The binder covers a patch of a PIN domain-containing protein where strand residues near the N-terminus lie alongside the ends of two helices and the loops that follow them. This surface mixes hydrophobic and polar side chains with exposed backbone available for hydrogen bonding. The binder is a nanobody (VHH), numbered sequentially along its chain and not by an antibody scheme. All structures and binding outcomes here are computed predictions, with nothing measured in an assay.

Target sequence: MSELYFFDTYAFFEIINGNLNYKKYEEVNVITTVFNLAELNYGLKKEKDEKSANEITEKYRAFLVEVTLDDVKEAMSLKIKNKQMSIPDVIGYIIAKKYNAKFLTGDKEFKDKHNVEFVK

Starting binder: QLQLVESGGGLVQAGGSMRLSCAASGSFFSLWMGWHRQAPGKQRELVAAIIGSSTTYDDSVKGRFTISRDNTKNTVYLQMNSLKVEDTAVYYCARLARDGNINKLYWGQGTQVTVSS

A model of the two together, with the target as the first chain:
């Protein structure tokens, strides 16, 4: 229970949808960014009503970590070398690296990167 | 406002030991606590971090450095053994702590560690 994880948007959806492979991550220390919660909220609004989407997203406010301009600059250096990766994912990966958190993702573009926990 | 004060730096011969301390003012929940270092002409890099009972270390210091904390003194320590010239850097303590509705990274001012051969 003592390790720190960065949840990407995929991880949030898998947990919300009850994927058993994600069960153990319901009780870990979690960080994320406002960009991941933006993607989550949008995805939930497409699948559910606006009120439910906002209420679900609000539960994760406590996980938010500030993203600074320096974080963004570092992330965009990674993005230019990995154009297939989304901006929220590269920012999240850099934030995870900053805190030596495991980057929890189902995106195989990250599977072989340092300190990634790839779970489908 | 959370303020972090490092102490314990200075000059030490290669092979020697040194203990850095980082005291925090105020009572804040800290999700993550760590030490970084910045050598001349290089970027600041993570050295060690603690969350709960777990610790993590950069490979270059593993087995030589130990991070620990004393919650009663709100202080984090970095014990550095078998020091090398390459460990010469300014060492910064840092904490990820809640400030309102968001976790923010707070830094100390840094303490110089110089390892002479």
């Amino acid at each position: 229970m003592s390790e720190l994880y960065f949840f990407d948007t995929y991880a949030f959806f898998e947990i919300i949808n009850g994927n058993l492979n994600y069960k153990k991550y319901e009780e870990v220390n979690v960080i994320t960014t406002v960009f991941n919660l933006a993607e989550l909220n949008y995805g939930l609004k497409k699948e559910k009503d606006e009120k439910s989407a906002n209420e679900i997203t609000e539960k994760y406010r406590a996980f938010l970590v500030e993203v600074t301009l320096d974080d963004v600059k570092e992330a965009m250096s990674l993005k230019i070398k990995n154009k297939q990766m989304s901006i929220p994912d590269v920012i999240g990966y850099i934030i995870a690296k900053k805190y030596n958190a495991k980057f929890l993702t189902g995106d195989k573009e990250f599977k072989d990167k340092h300190n990634v926990e790839f779970v489908k | 406002q959370l303020q972090l004060v490092e102490s314990g730096g200075g000059l030490v011969q290669a092979g020697g030991s040194m203990r850095l301390s980082c005291a925090a003012s105020g009572s804040f929940f800290s999700l993550w606590m760590g030490w970084h270092r910045q050598a001349p002409g290089k970027q600041r890099e993570l050295v060690a971090a603690i969350i709960g009972s777990s610790t993590t270390y950069d490979d270059s210091v593993k087995g030589r450095f130990t991070i620990s904390r004393d919650n009663t003194k709100n202080t984090v320590y970095l014990q550095m053994n078998s020091l090398k010239v390459e460990d010469t850097a300014v060492y910064y303590c840092a904490r990820l702590a809640r400030d309102g509705n968001i976790n923010k990274l707070y830094w100390g001012q840094g303490t110089q560690v110089t390892v002479s051969s």

At the start, the binder's CDR3 runs along the target from Arg61 to Glu66, with binder Asn103 hydrogen bonding to that stretch of backbone. Binder Trp32 in CDR1 meets target Tyr99, while CDR2 reaches target Leu4 and Asn100. Each variant adds mutations to the best binder so far, called the parent sequence, and is compared with it.

What does S53T+S54W do in CDR2, where Ser53 grazes target Ser2 and Ser54 grazes target Ser2 and Glu3? The modelled interface improves, and both mutations are carried forward. Trp54 rests against target Ser2 and Glu3, while Thr53 only brushes target Met1. Elsewhere, binder Leu31 loses target Leu4, and binder Arg98 gives up its hydrogen bond and packing with target Ala62. The broad indole ring plausibly covers the target's N-terminus better than serine can, although the two mutations are not tested separately here.

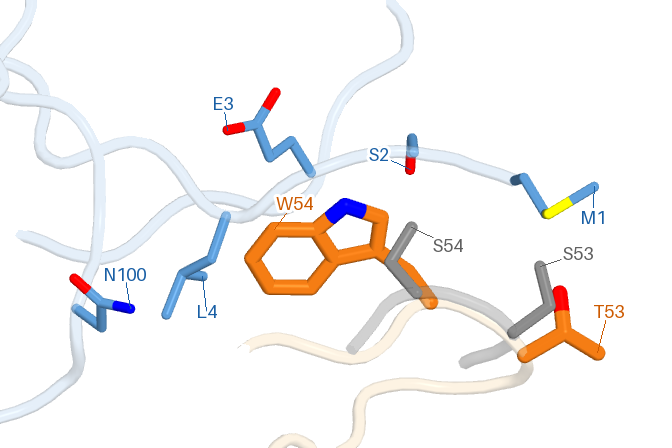
S53T+S54W beside target Met1 to Leu4 and Asn100, with old side chains gray, new ones orange and target residues blue. Only one of the repeated predictions is pictured each time, with dashes for its possible hydrogen bonds; a bond that most other predictions lack is treated as absent in the text.

Does A97V matter, given that Ala97 in CDR3 has no lasting contact with the target? This variant comes out ahead in the prediction and becomes the parent sequence. Val97 makes no steady contact either, but binder His36 in the framework now hydrogen bonds to the backbone of target Lys98, and binder Leu105 lies against that lysine. The branched valine may act indirectly, by settling the base of CDR3.

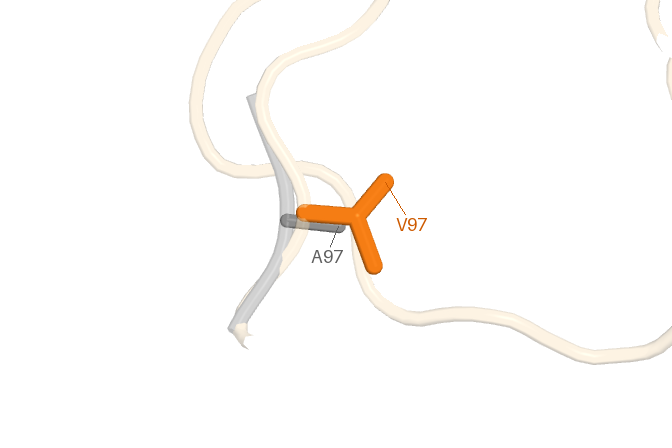
A97V, with no target residue near enough to draw.

What follows from Y57T, at a CDR2 tyrosine that just reaches target Asn100? Predicted binding is weaker. Thr57 has no regular target contact, and binder His36 and Leu105 both lose their hold on target Lys98. The aromatic ring may help support the binding face despite touching so little itself.

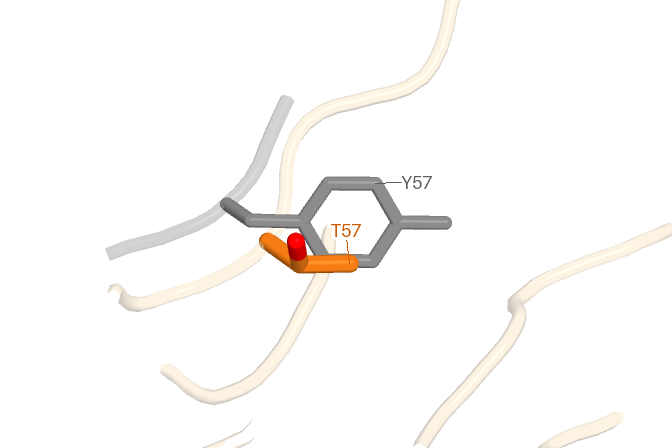
Y57T, with no target residue close enough to show.

How does W54T+T56L fare, when Trp54 in the parent sequence spans target Met1 to Leu4, and Thr56 both touches and hydrogen bonds to target Asn100? It scores far below the parent sequence. Thr54 merely skims target Glu3, Leu56 stays against target Asn100 without the hydrogen bond, and binder Leu105 leaves target Lys98. Losing the ring, the hydroxyl or both could account for the drop.

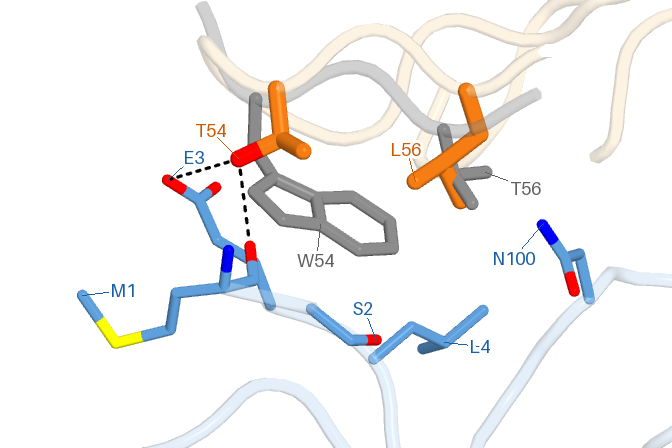
W54T+T56L beside target Met1 to Leu4 and Asn100.

What about F28S+T56S, which changes a CDR1 phenylalanine with no steady target contact and the threonine that bonds to target Asn100? The modelled interaction gets weaker. Ser56 keeps the hydrogen bond but, lacking a methyl group, loses the packing. Binder His36 and Leu105 also disengage from target Lys98. This pair alone cannot show which mutation is responsible.

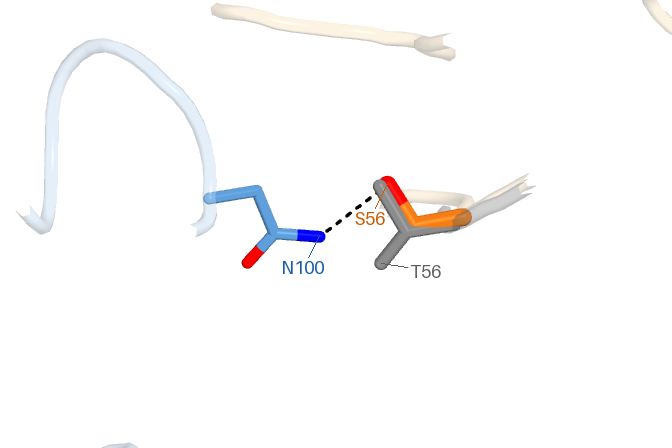
T56S beside target Asn100.

What happens with N101G, where Asn101 in CDR3 leans on target Arg61? The variant comes out behind in the prediction. Gly101 hardly reaches the arginine, although binder Arg98 gains contact with target Ala62. Glycine removes the contacting side chain and adds backbone freedom, and either could be costly here.

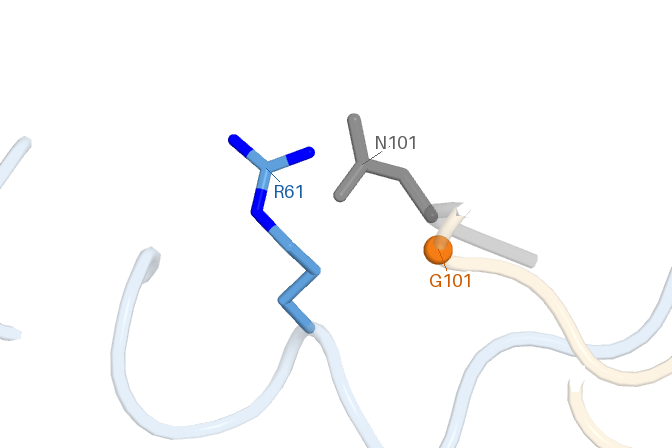
N101G beside target Arg61.

What does F28S do alone, with Phe28 making no lasting contact with the target? The modelled interface deteriorates sharply. Ser28 also stays off the target, and binder His36 and Leu105 again lose target Lys98. The phenylalanine may help organize CDR1 and its neighbors. Since F28S is so damaging by itself, the earlier decline with F28S+T56S cannot be pinned on Ser56.

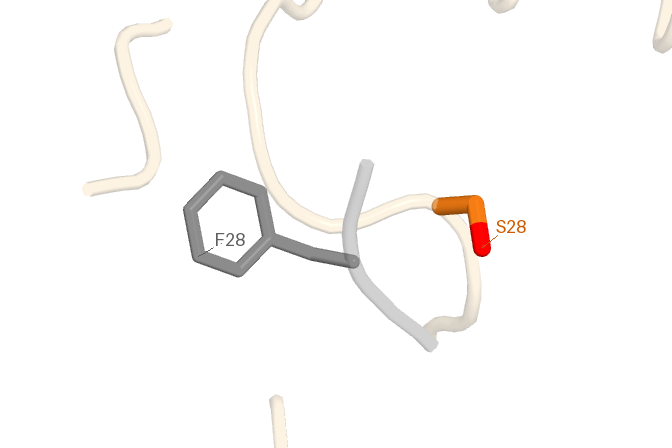
F28S, with no target residue within drawing range.

How does M33E play out, at a CDR1 methionine that has no regular partner on the target? Predicted binding is much weaker. Glu33 has no partner either, and the contacts do not explain the result. One possibility is that this side chain points into the nanobody's core, where a charge would be poorly tolerated.

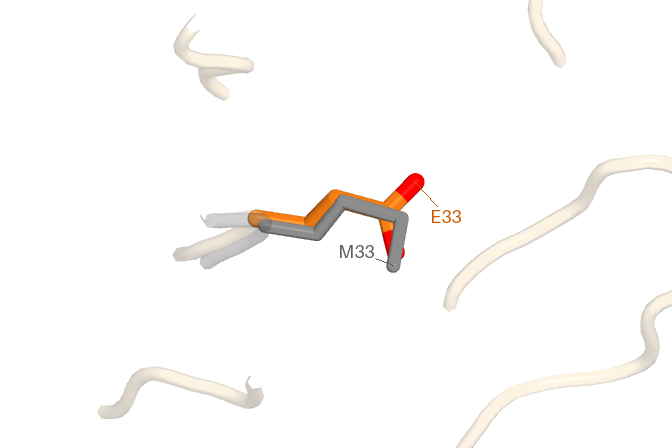
M33E, with no target residue near enough to appear.

What is the effect of W54L, which puts leucine in place of the indole lying across target Met1 to Leu4? The variant falls far behind in the prediction. Leu54 keeps only the contact with target Glu3. This single mutation shows that Trp54 matters to the model, and suggests that hydrophobicity alone cannot replace its broad, flat surface.

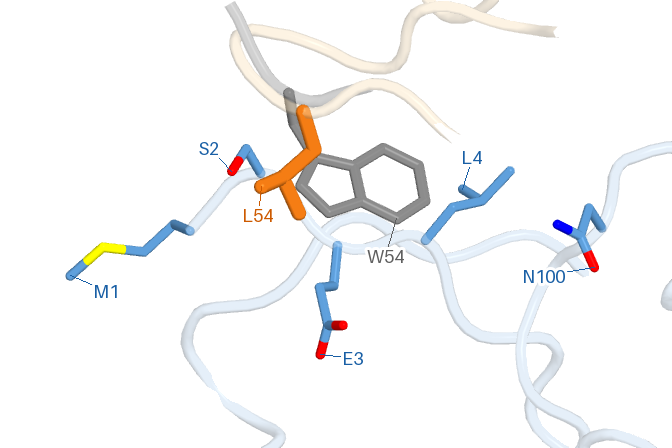
W54L beside target Met1 to Leu4 and Asn100.

Where does G52D+L105F lead, with Gly52 in CDR2 brushing target Met1 and Leu105 in CDR3 nestled against target Lys98 and Tyr99? It scores far below the parent sequence. The model cannot place the binder reliably, so no new contacts can be described. Phenylalanine may fit poorly in the leucine's space, or aspartate may disturb the CDR2 turn.

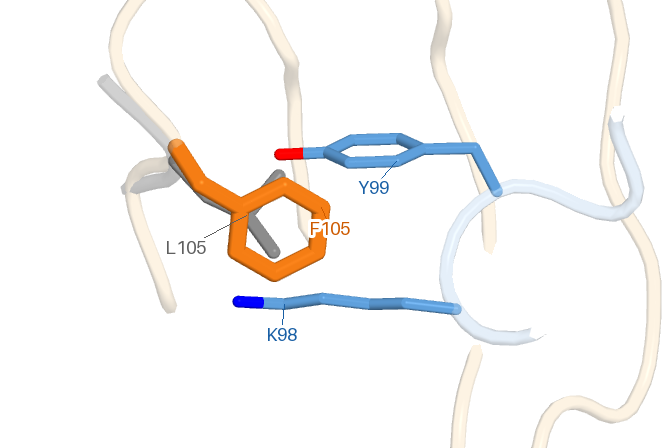
L105F beside target Lys98 and Tyr99.

What comes of W54F+I102P, altering both the tryptophan over target Met1 to Leu4 and the CDR3 isoleucine against target Leu64, Val65 and Glu66? The modelled interface deteriorates. Phe54 holds only target Glu3. Pro102 keeps the isoleucine's partners, but binder Asn103 and Lys104 lose their packing against target Val65 and Glu66, respectively. The smaller ring and proline's constraint on the loop could each contribute.

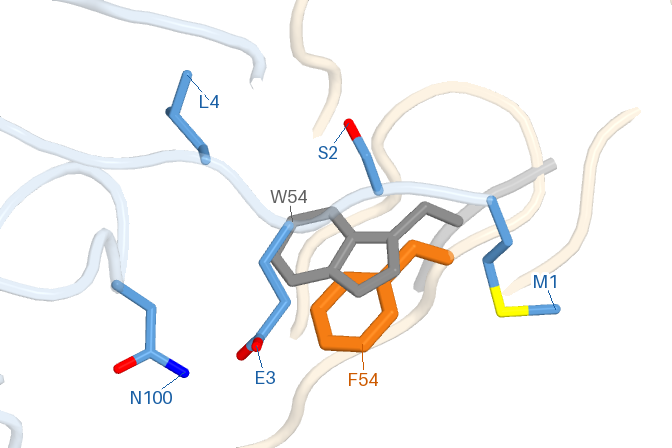
W54F beside target Met1 to Leu4 and Asn100.

How does the model treat I102M+L105D, where Ile102 lies along target Leu64 to Glu66 and Leu105 meets target Lys98 and Tyr99? Predicted binding is far weaker, and no dependable binding arrangement emerges. Aspartate is short and charged, probably a poor match for a tyrosine ring and the hydrocarbon part of a lysine, though the flexible methionine may share the blame.

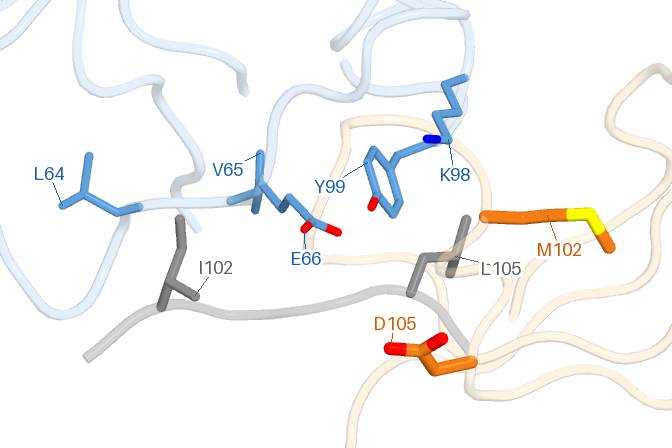
I102M+L105D laid onto the earlier design's pose, beside target Leu64 to Glu66, Lys98 and Tyr99.

And Y57V+L105F, replacing the tyrosine that grazes target Asn100 and the leucine beside target Lys98 and Tyr99? This variant comes out far behind in the prediction. Its position on the target is uncertain, as with the other variant containing L105F. That casts suspicion on Phe105, but replacing binder Tyr57 has already proved costly by itself.

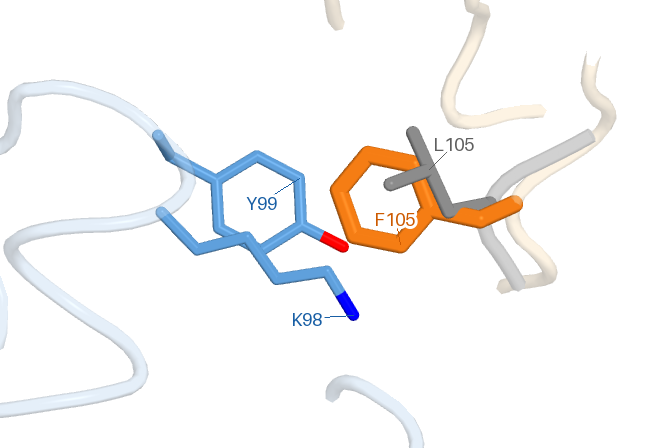
L105F laid onto the earlier design's pose, beside target Lys98 and Tyr99.

What changes with G52K, at the CDR2 glycine in faint contact with target Met1? Predicted binding is about the same, and the mutation is not carried forward. Lys52 finds no steady partner, while binder Ile51 gains contact with target Asn29. The lysine may point into solvent, which would explain why its length is tolerated.

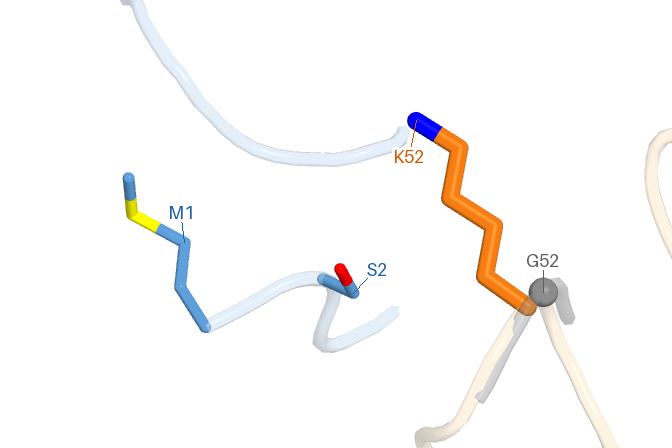
G52K beside target Met1 and Ser2.

What does W54S+T56S do to a CDR2 in which Trp54 covers target Met1 to Leu4 and Thr56 engages target Asn100? The modelled interaction gets weaker. Ser54 hydrogen bonds to the backbone of target Ser2, and Ser56 to target Asn100, but both positions lose their packing. Binder Arg98 picks up target Ala62, while binder His36 and Leu105 release target Lys98. The hydrogen bond from Ser54 may partly offset the missing ring, as the decline is milder than with W54L.

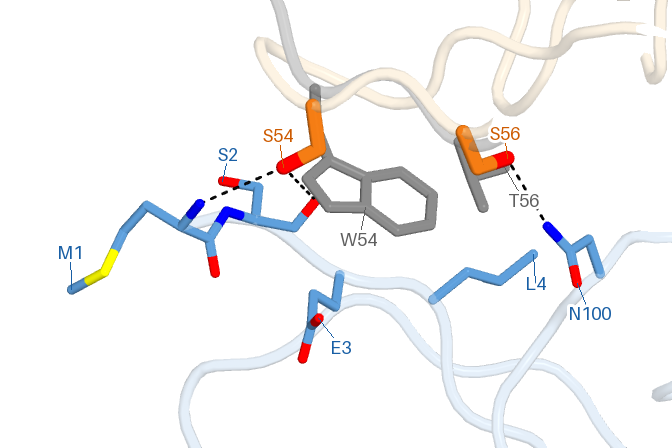
W54S+T56S beside target Met1 to Leu4 and Asn100.

How does R98W+L105E turn out in CDR3, where Arg98 lightly touches target Arg61 and Ala62, and Leu105 sits against target Lys98 and Tyr99? The modelled interface deteriorates greatly. Trp98 presses against target Arg61 and Ala62, and Glu105 forms a salt bridge with target Lys98. However, the binder shifts, and its His36 loses the hydrogen bond to that lysine's backbone. The new contacts look attractive individually but seem to come at the expense of the overall fit, and either mutation could drive the shift.

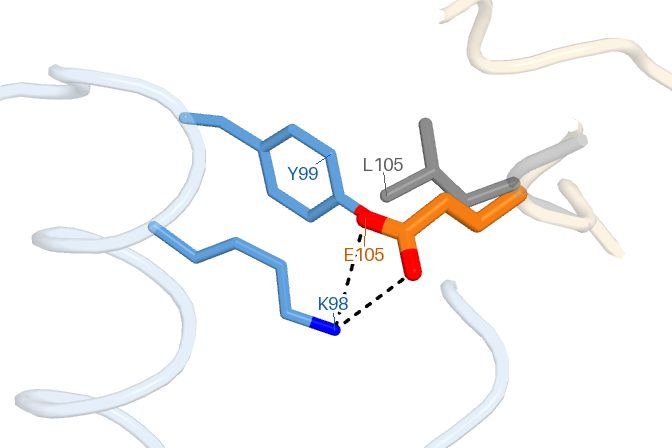
L105E beside target Lys98 and Tyr99.

What results from F29D+D99G, when neither Phe29 in CDR1 nor Asp99 in CDR3 consistently touches the target? Predicted binding is stronger, and this variant becomes the parent sequence. The new residues also lack steady contacts, but binder Asn101 now hydrogen bonds to target Arg61 and binder Ile51 reaches target Asn29. Binder Asn103 and Lys104 lose their packing against target Val65 and Glu66. A change in loop shape is a plausible cause, though the credit cannot be assigned to either mutation.

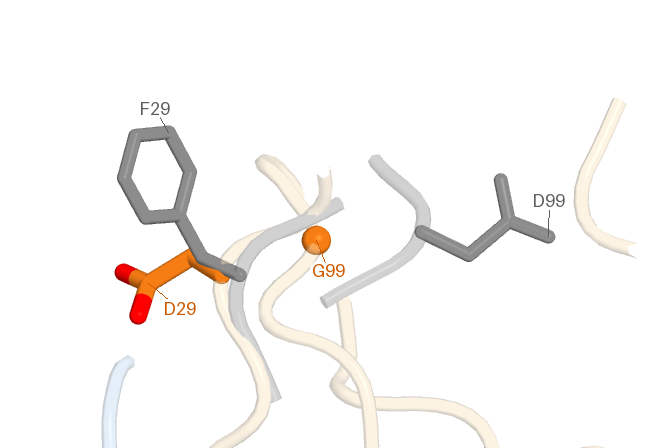
F29D+D99G, with no target residue close enough to draw.

What does I51M+T56R bring to CDR2, where Ile51 touches target Leu4 and Asn29, and Thr56 hydrogen bonds to target Asn100? It scores below the parent sequence. Met51 keeps the same partners. Arg56 forms a salt bridge with target Glu3 and stays against target Asn100, but loses that hydrogen bond. Binder Trp54 adds a hydrogen bond to target Glu3 and contact with target Asn100. These gains do not explain the decline, which may reflect the lost bond or the cost of ordering long, flexible side chains.

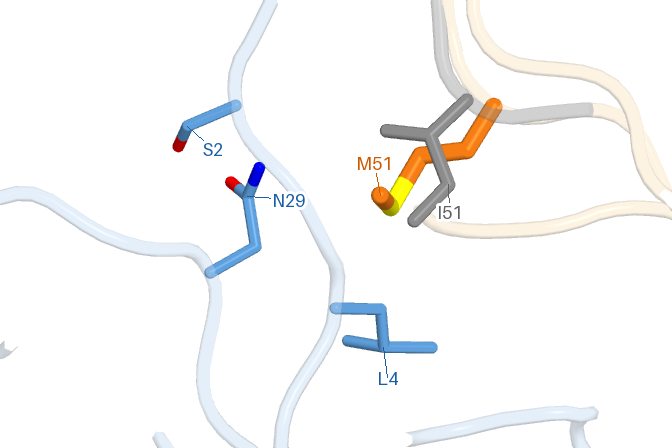
I51M beside target Ser2, Leu4 and Asn29.

The best design overall carries F29D+S53T+S54W+A97V+D99G. It comes out far ahead of the starting binder in the prediction, and its interface is modelled with confidence.

Final binder: QLQLVESGGGLVQAGGSMRLSCAASGSFDSLWMGWHRQAPGKQRELVAAIIGTWTTYDDSVKGRFTISRDNTKNTVYLQMNSLKVEDTAVYYCARLVRGGNINKLYWGQGTQVTVSS

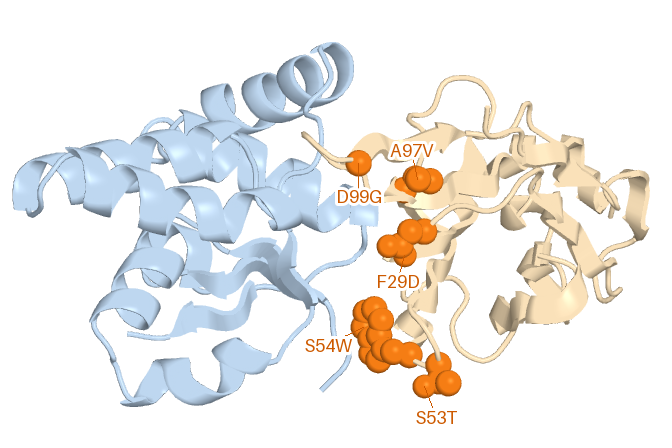
The whole final complex, with the target pale blue, the binder pale orange and side chains that differ from the start as orange spheres.

Against this target, the predictions favor hydrophobic packing combined with hydrogen bonds to exposed backbone. Binder Asn103 bonds to the backbone of target Ala62, Leu64 and Glu66, while binder Trp32 and His36 bond to that of target Tyr99 and Lys98, respectively. Binder Leu46, Ile51, Leu96 and Ile102 supply aliphatic packing around them. These roles rest mainly on the modelled structure, since none of these residues is mutated alone.

The variants point to tryptophan at binder position 54, lying across the target's N-terminus, and to asparagine over glycine at 101, facing target Arg61. With less certainty, because the mutations come in pairs, they favor a small hydroxyl-bearing side chain at 56 for target Asn100 and leucine at 105 for target Lys98 and Tyr99. Away from the main contacts, they favor keeping binder Phe28, Met33 and Tyr57, and adopting Val97 and the pair Asp29 and Gly99.

The predictions disfavor smaller side chains at binder position 54, and every variant with an aromatic or acidic residue at 105 falls far behind. They also give no support for trading existing packing or hydrogen bonds for a new salt bridge, or for assuming that a residue can be changed freely because it does not touch the target.